Q: The target is a DUF982 domain-containing protein from an unclassified Mesorhizobium.

Target sequence: MAGDLDTKRWKSYVRVELGGRDNRINIPSTRAAAECLLRSWPTEWGPRHKQAREACIAVLKGEQPPEFARQAFVEAAREAGILVVGVFPG

Starting nanobody sequence: EVQLVESGGGVVQPGRSLRLSCAASGFTFSIYVLHWVRQAPGKGLEWIGNIFFETSIRYNPSLKSLVTISRDDSTNTLYLQMNSLRAEDTAIYYCARQDLAPPEKIYWGKGTLVTVSS

Predicted starting complex, target first:
């Protein structure tokens, strides 16, 4: 299916703060997470950032379920101090 | 084997438009960041822009009004459209693939020469 990469949405999004309170965004998918990790990351890249990039690749290749990347992304966001804690609908 | 082959270069008159192609093989095109970079005679590399997931496109701000990057995942081909060409656009144009992990791993094409001359 030509749009498989775009259809791997997470059951619940992860909210992150990219530039203080003025720039909070919702990350709904492995694709959006990969874009955020590569293009919008506000800190130096730590070990959880690398693990999240690897997890995103694995999910996008169909080797792991979408939740695998979601959990790795949450850990990268926590490491960077940008994770917005809360319950978000899936 | 990963290969990137640029084409579409040549001599073109100032003010004209030109479309360069980069044919890729040996990898799944759609999950990588793809760049266009140029090098004018006697100058360093100048980043033109990149594309990720067909729709996430970034440009060098000084070139944004003059260039358009696109790609066709069905043919595994990256494109650079250049408009209103000037003599300073004379350069070797390269496409490049950047991996997500590790992002410093870059695969370069051999380049295609564009000469803007009357």
């Amino acid at each position: 299916m030509a749009g498989d990469l775009d259809t791997k949405r997470w059951k619940s999004y992860v909210r992150v703060e990219l530039g203080g309170r003025d720039n909070r965004i919702n990350i709904p998918s492995t694709r959006a997470a990969a874009e955020c990790l590569l293009r919008s990351w506000p800190t130096e890249w730590g070990p959880r950032h690398k693990q999240a990039r690897e997890a995103c690749i694995a999910v996008l290749k169909g080797e792991q379920p979408p939740e695998f990347a979601r959990q790795a992304f949450v850990e990268a966001a926590r490491e960077a101090g940008i994770l917005v804690v809360g319950v978000f609908p899936g | 084997e990963v290969q990137l082959v640029e084409s579409g270069g040549g001599v073109v008159q100032p003010g004209r438009s030109l479309r360069l192609s980069c044919a890729a093989s040996g990898f799944t095109f759609s999950i990588y960041v793809l760049h266009w970079v140029r090098q004018a005679p006697g100058k360093g590399l100048e980043w033109i822009g990149n594309i990720f997931f067909e729709t996430s496109i970034r440009y060098n701000p000084s070139l944004k009004s003059l260039v358009t990057i696109s790609r066709d995942d069905s043919t595994n081909t990256l494109y650079l459209q250049m408009n209103s060409l000037r003599a300073e656009d004379t350069a070797i144009y390269y496409c490049a693939r950047q991996d997500l992990a590790p992002p410093e791993k870059i695969y370069w094409g051999k380049g295609t020469l564009v000469t803007v001359s009357s």

A: All structures and binding effects here are predicted, not measured, and could be mistaken.

Q: Numbering each chain sequentially, what's the binding outcome of F52M+L100I in the first round?

A: A predicted improvement, so both edits stay. In the binder's CDR2 loop, Met52 keeps phenylalanine's contacts with target Ala34, Glu35 and Leu38 and adds Arg39. In CDR3, Ile100 keeps leucine's contacts and adds packing against target Arg53, while binder Ala101 reaches target Glu54. This round cannot separate the two edits.

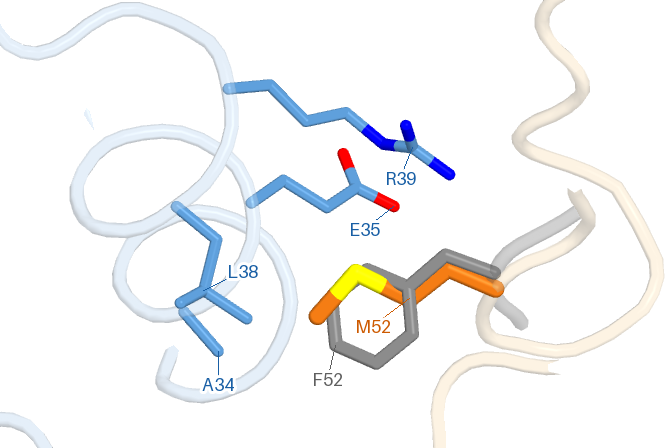
F52M beside target Ala34, Glu35, Leu38 and Arg39, with the old side chain gray, the new one orange and target residues blue. Throughout, dashed lines are the polar contacts of just the one model drawn; a bond that most other predictions lack is treated as absent in the text.

Q: True or false: compared with the running best, M52W+S56R changes binding very little.

A: False; predicted binding deteriorates sharply, and no reliable pose emerges. Binder Met52 lies against a target helix, and Ser56 hydrogen-bonds to target Arg39. Either larger replacement may crowd that surface.

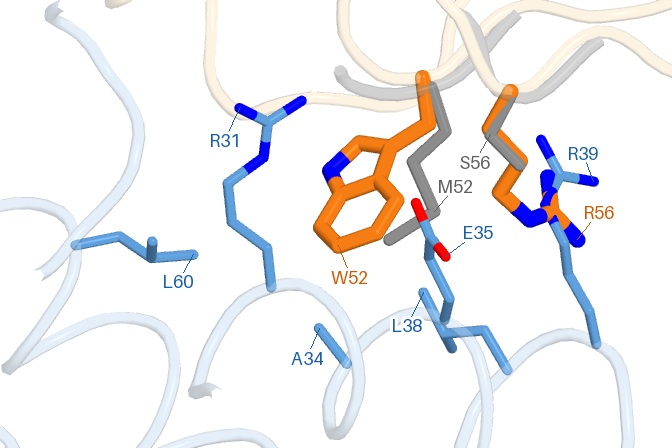
M52W+S56R laid onto the earlier pose, near target Ala34, Glu35, Leu38 and Arg39.

Q: Is L34M likely to harm binding?

A: No, it is predicted to help, and it carries forward. Neither leucine nor methionine at this CDR1 position touches the target consistently, so contacts don't explain the gain.

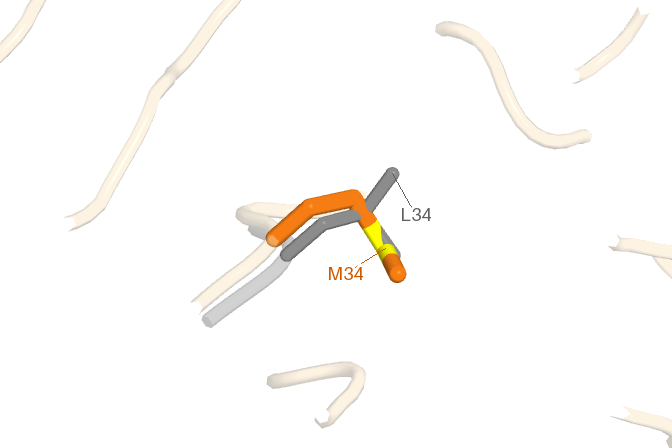
L34M, with no target residue close enough to draw.

Q: Does S56Q+I100F bind less well than the running best?

A: Yes, far less well in the prediction, which leaves its placement uncertain. Glutamine may disrupt serine's hydrogen bonds to target Arg39, or phenylalanine may be too bulky where isoleucine meets target Leu38 and Ile57.

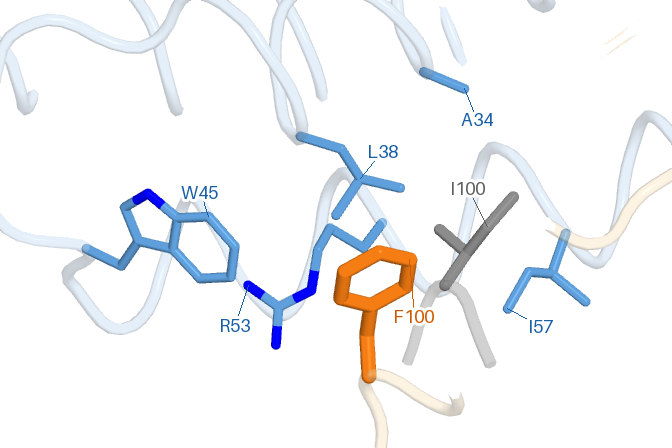
I100F laid onto the earlier pose, near target Leu38, Trp45, Arg53 and Ile57.

Q: Pick the word for binding with M52F: stronger or weaker?

A: Weaker, by a large predicted margin. Restoring phenylalanine loses this position's contact with target Arg39, and binder Ser56 stops packing against target Glu35. Flexible methionine probably follows the helix surface better than a rigid ring.

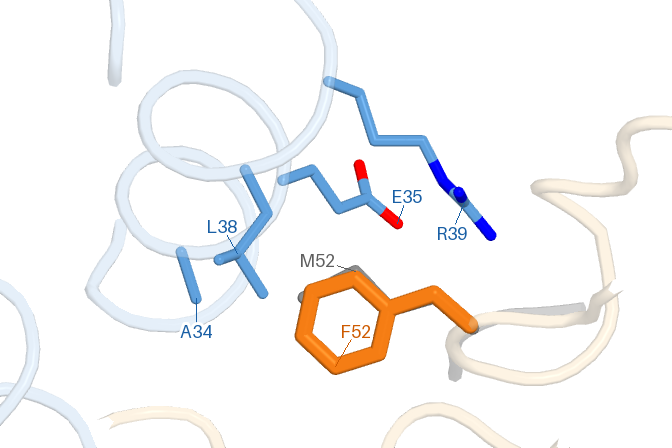
M52F beside target Ala34, Glu35, Leu38 and Arg39.

Q: Should S56T bind worse than the running best?

A: Yes, it is expected to bind far worse, with no dependable pose. Binder Ser56 rests against target Glu35 and Arg39, hydrogen-bonding to the latter. Threonine retains a hydroxyl, so its extra methyl may be what fits poorly.

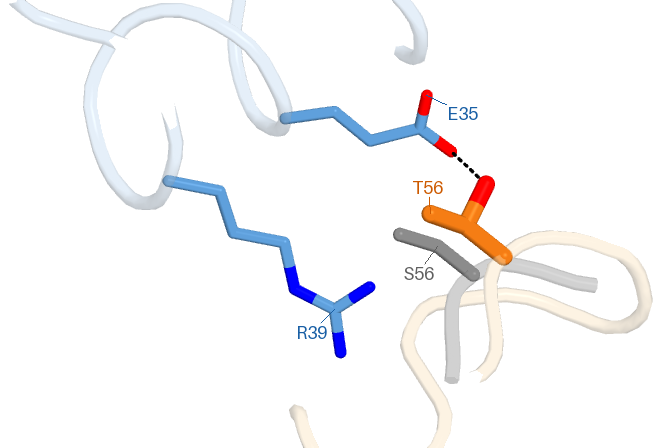
S56T beside target Glu35 and Arg39.

Q: What does F53D do to binding?

A: It brings a large predicted reduction and an unresolved pose. Binder Phe53 covers target Arg31, Ala34, Glu35 and Leu60. Aspartate presumably forfeits that broad packing and puts negative charge near Glu35.

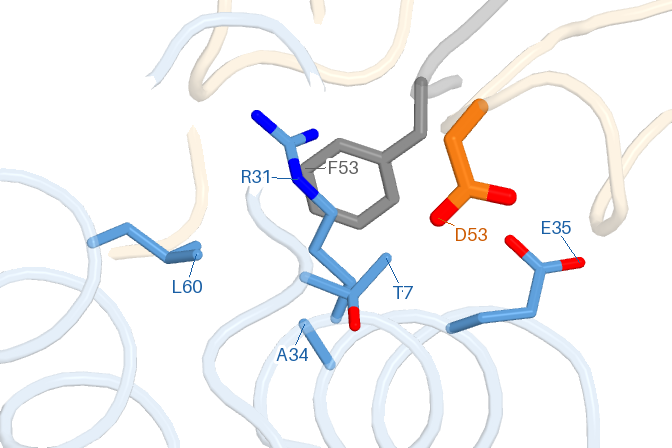
F53D beside target Arg31, Ala34, Glu35 and Leu60.

Q: True or false: V33I+N50D+P102E makes little difference to binding.

A: False; predicted binding improves greatly, making this the running best. Binder Ile33 packs against target Leu38, which valine only grazes. Asp50 replaces asparagine's hydrogen bond to target Arg39 with a salt bridge. Position 102 has no lasting contact before or after.

Elsewhere, binder Ile31 reaches target Ile57, and binder Pro103 reaches target Leu38. Binder Ala101 trades packing for a backbone hydrogen bond with target Arg53, while binder Arg58 loses its bond to target Arg39's backbone. Charge pairing and fuller packing plausibly help, but no single edit can take the credit.

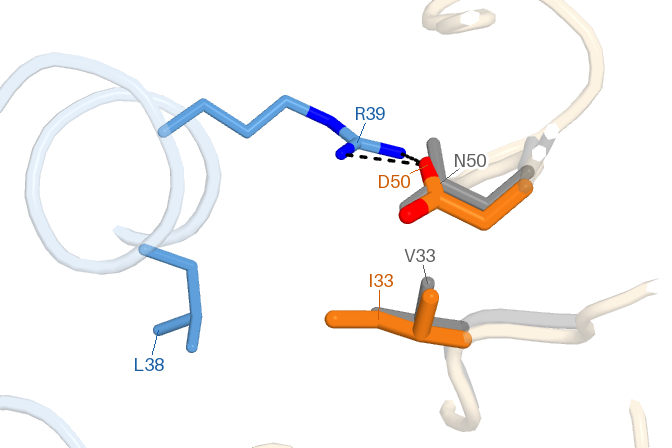
V33I+N50D beside target Leu38 and Arg39.

Q: Is F53R+R58Y likely to be harmful?

A: Yes, very harmful by prediction, with no trustworthy pose. Tyrosine removes the like-charge pairing of binder Arg58 with target Arg39, but the other edit swaps an aromatic ring for positive charge near target Arg31. That may outweigh any relief, though tyrosine could also fit badly.

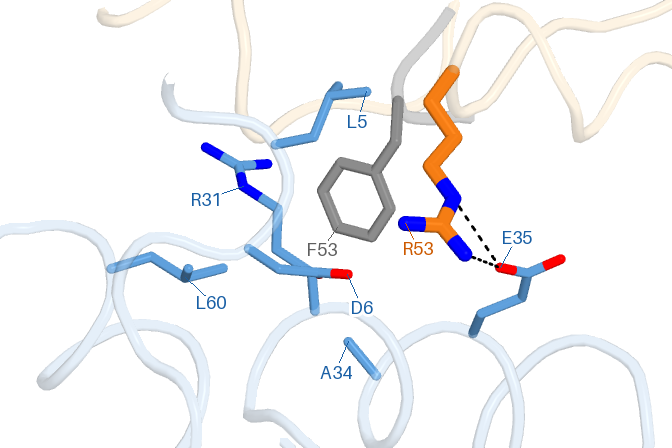
F53R beside target Arg31, Ala34, Glu35 and Leu60.

Q: Does P103Q bind less well than the running best?

A: Yes, modelled binding is weaker. Pro103, in the binder's CDR3, touches target Leu38, Trp45 and Arg53. Glutamine loses the Arg53 contact, although binder Ala101 picks one up. Proline's ring may also steady the loop.

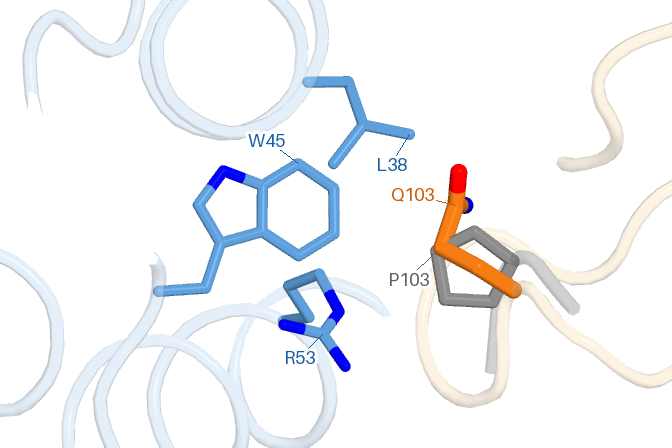
P103Q beside target Leu38, Trp45 and Arg53.

Q: Stronger or weaker with R58E+P103E?

A: Much weaker, as computed. Binder Glu58 still lies against target Arg39 but forms no salt bridge. Glu103 does form one with target Arg53 and stays against Trp45, but loses Leu38, and the pose shifts. Complementary charges apparently cannot replace the earlier fit.

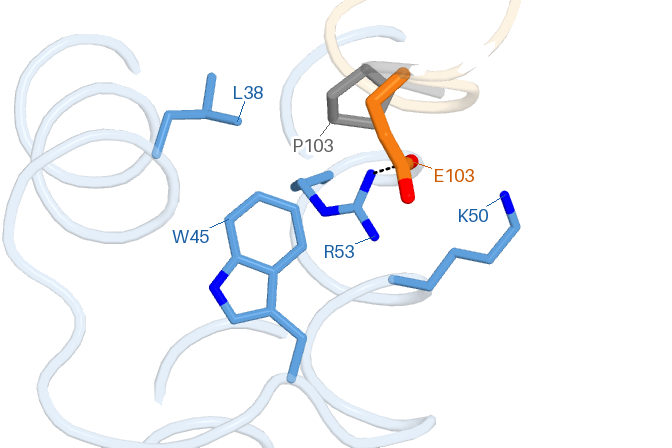
P103E beside target Leu38, Trp45, Lys50 and Arg53.

Q: For deciding what to keep, should D50G+I51E+A101F bind worse than the running best?

A: Yes, far worse in the prediction, without a convincing pose. Glycine cannot form binder Asp50's salt bridge to target Arg39, and phenylalanine may crowd target Arg53 and Glu54. Binder Ile51 only brushes Arg39, so a charge there might instead disturb the nanobody's own packing.

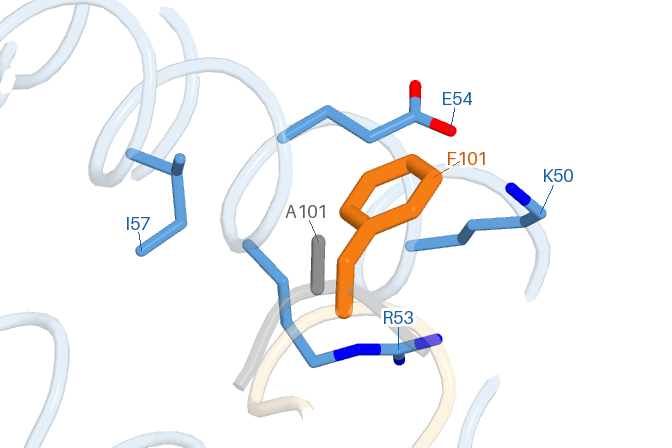
A101F laid onto the earlier pose, near target Lys50, Arg53, Glu54 and Ile57.

Q: What's the outcome of A101L?

A: A reduction in predicted binding. Leucine keeps alanine's backbone hydrogen bond to target Arg53 and its contact with Glu54, and adds Lys50. Binder Ile31 also gains target Leu60, but binder Pro103 loses Arg53. The extra bulk may nudge CDR3 out of its better fit.

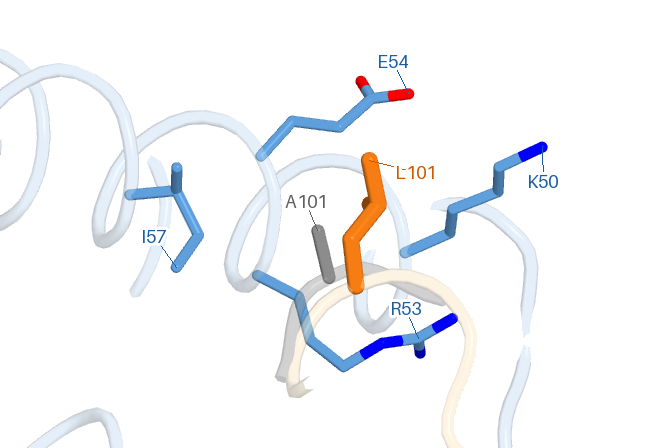
A101L beside target Lys50, Arg53, Glu54 and Ile57.

Q: True or false: I51Q+M52Q leaves binding about the same.

A: False; computed binding falls steeply. Binder position 51 still only skims target Arg39. Gln52 hydrogen-bonds to that arginine and stays against Glu35, but loses methionine's contacts with target Ala34 and Leu38. That nonpolar packing may be worth more than the new bond.

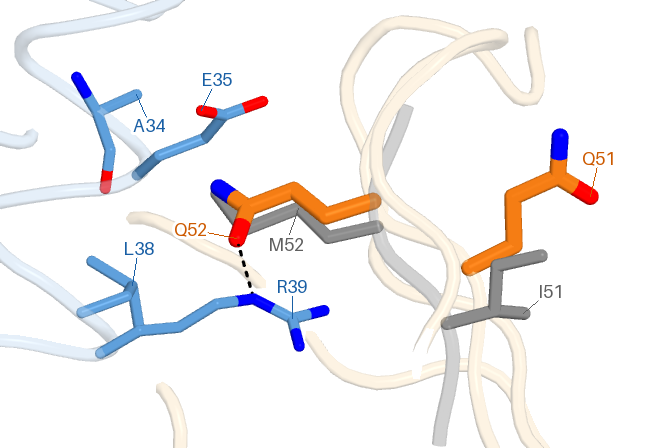
I51Q+M52Q beside target Ala34, Glu35, Leu38 and Arg39.

Q: Is M52Q+F53L+T55I likely to hurt binding?

A: Yes, the predicted harm is large. Binder Gln52 again loses target Ala34 and Leu38. Leu53 keeps only target Arg31, adding a backbone hydrogen bond, and Ile55 lacks threonine's faint contact with target Glu35. The binder's Glu54 gains target Arg31, but its Ile31, Ile33 and Ser56 all lose packing, suggesting a wider loosening.

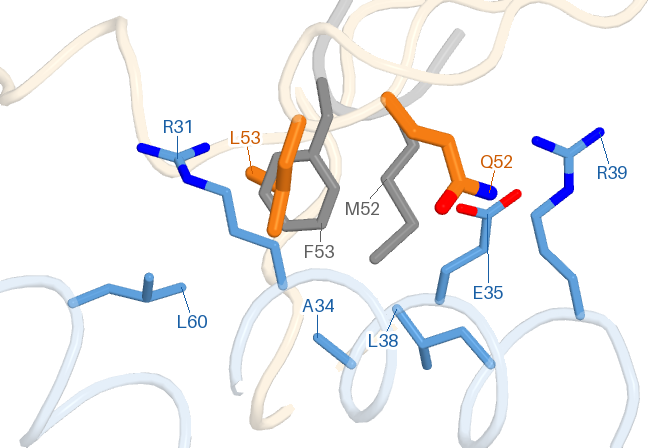
M52Q+F53L beside target Arg31, Ala34, Glu35, Leu38, Arg39 and Leu60.

Q: Does I33Q+R58K+I100Q bind less well than the running best?

A: Yes, it is predicted to bind far less well and cannot be placed reliably. Lysine keeps the positive charge near target Arg39, while the glutamines replace isoleucines that both meet target Leu38. Losing that hydrophobic cover is a plausible cause, though no edit is isolated.

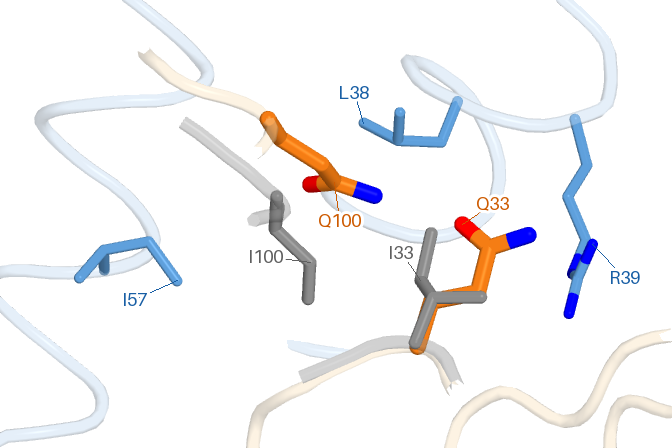
I33Q+I100Q laid onto the earlier pose, near target Leu38, Arg39 and Ile57.

Q: Which design ranks best overall?

A: The one carrying V33I+L34M+N50D+F52M+L100I+P102E. It is predicted to bind far better than the start, with a confidently modelled interface.

Its sequence: EVQLVESGGGVVQPGRSLRLSCAASGFTFSIYIMHWVRQAPGKGLEWIGDIMFETSIRYNPSLKSLVTISRDDSTNTLYLQMNSLRAEDTAIYYCARQDIAEPEKIYWGKGTLVTVSS

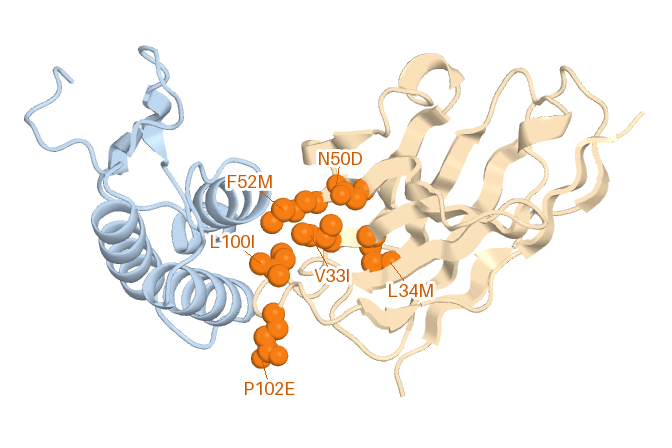
The whole final complex, with the target pale blue, the binder pale orange and side chains that differ from the start as orange spheres.

Q: What does this target want from a binder?

A: The predictions favor nonpolar cover for the target's helices: binder Ile31, Ile33 and Ile100 over target Leu38 and Ile57, flexible Met52 across target Ala34 and Leu38, and aromatic Phe53 reaching target Leu60. Around target Arg39, they favor acidic Asp50 and small, hydrogen-bonding Ser56 on the binder. Near target Arg53, they prefer the binder's compact Ala101 and Pro103, the latter also meeting target Trp45. Binder Met34 helps without steady contact, whereas the support for Ile33, Asp50, Ile100 and Glu102 comes only from combined edits.

They disfavor extra bulk at binder positions 56 and 101, an aromatic ring at 52, and trading nonpolar packing for polar side chains, even when a new hydrogen bond or salt bridge appears.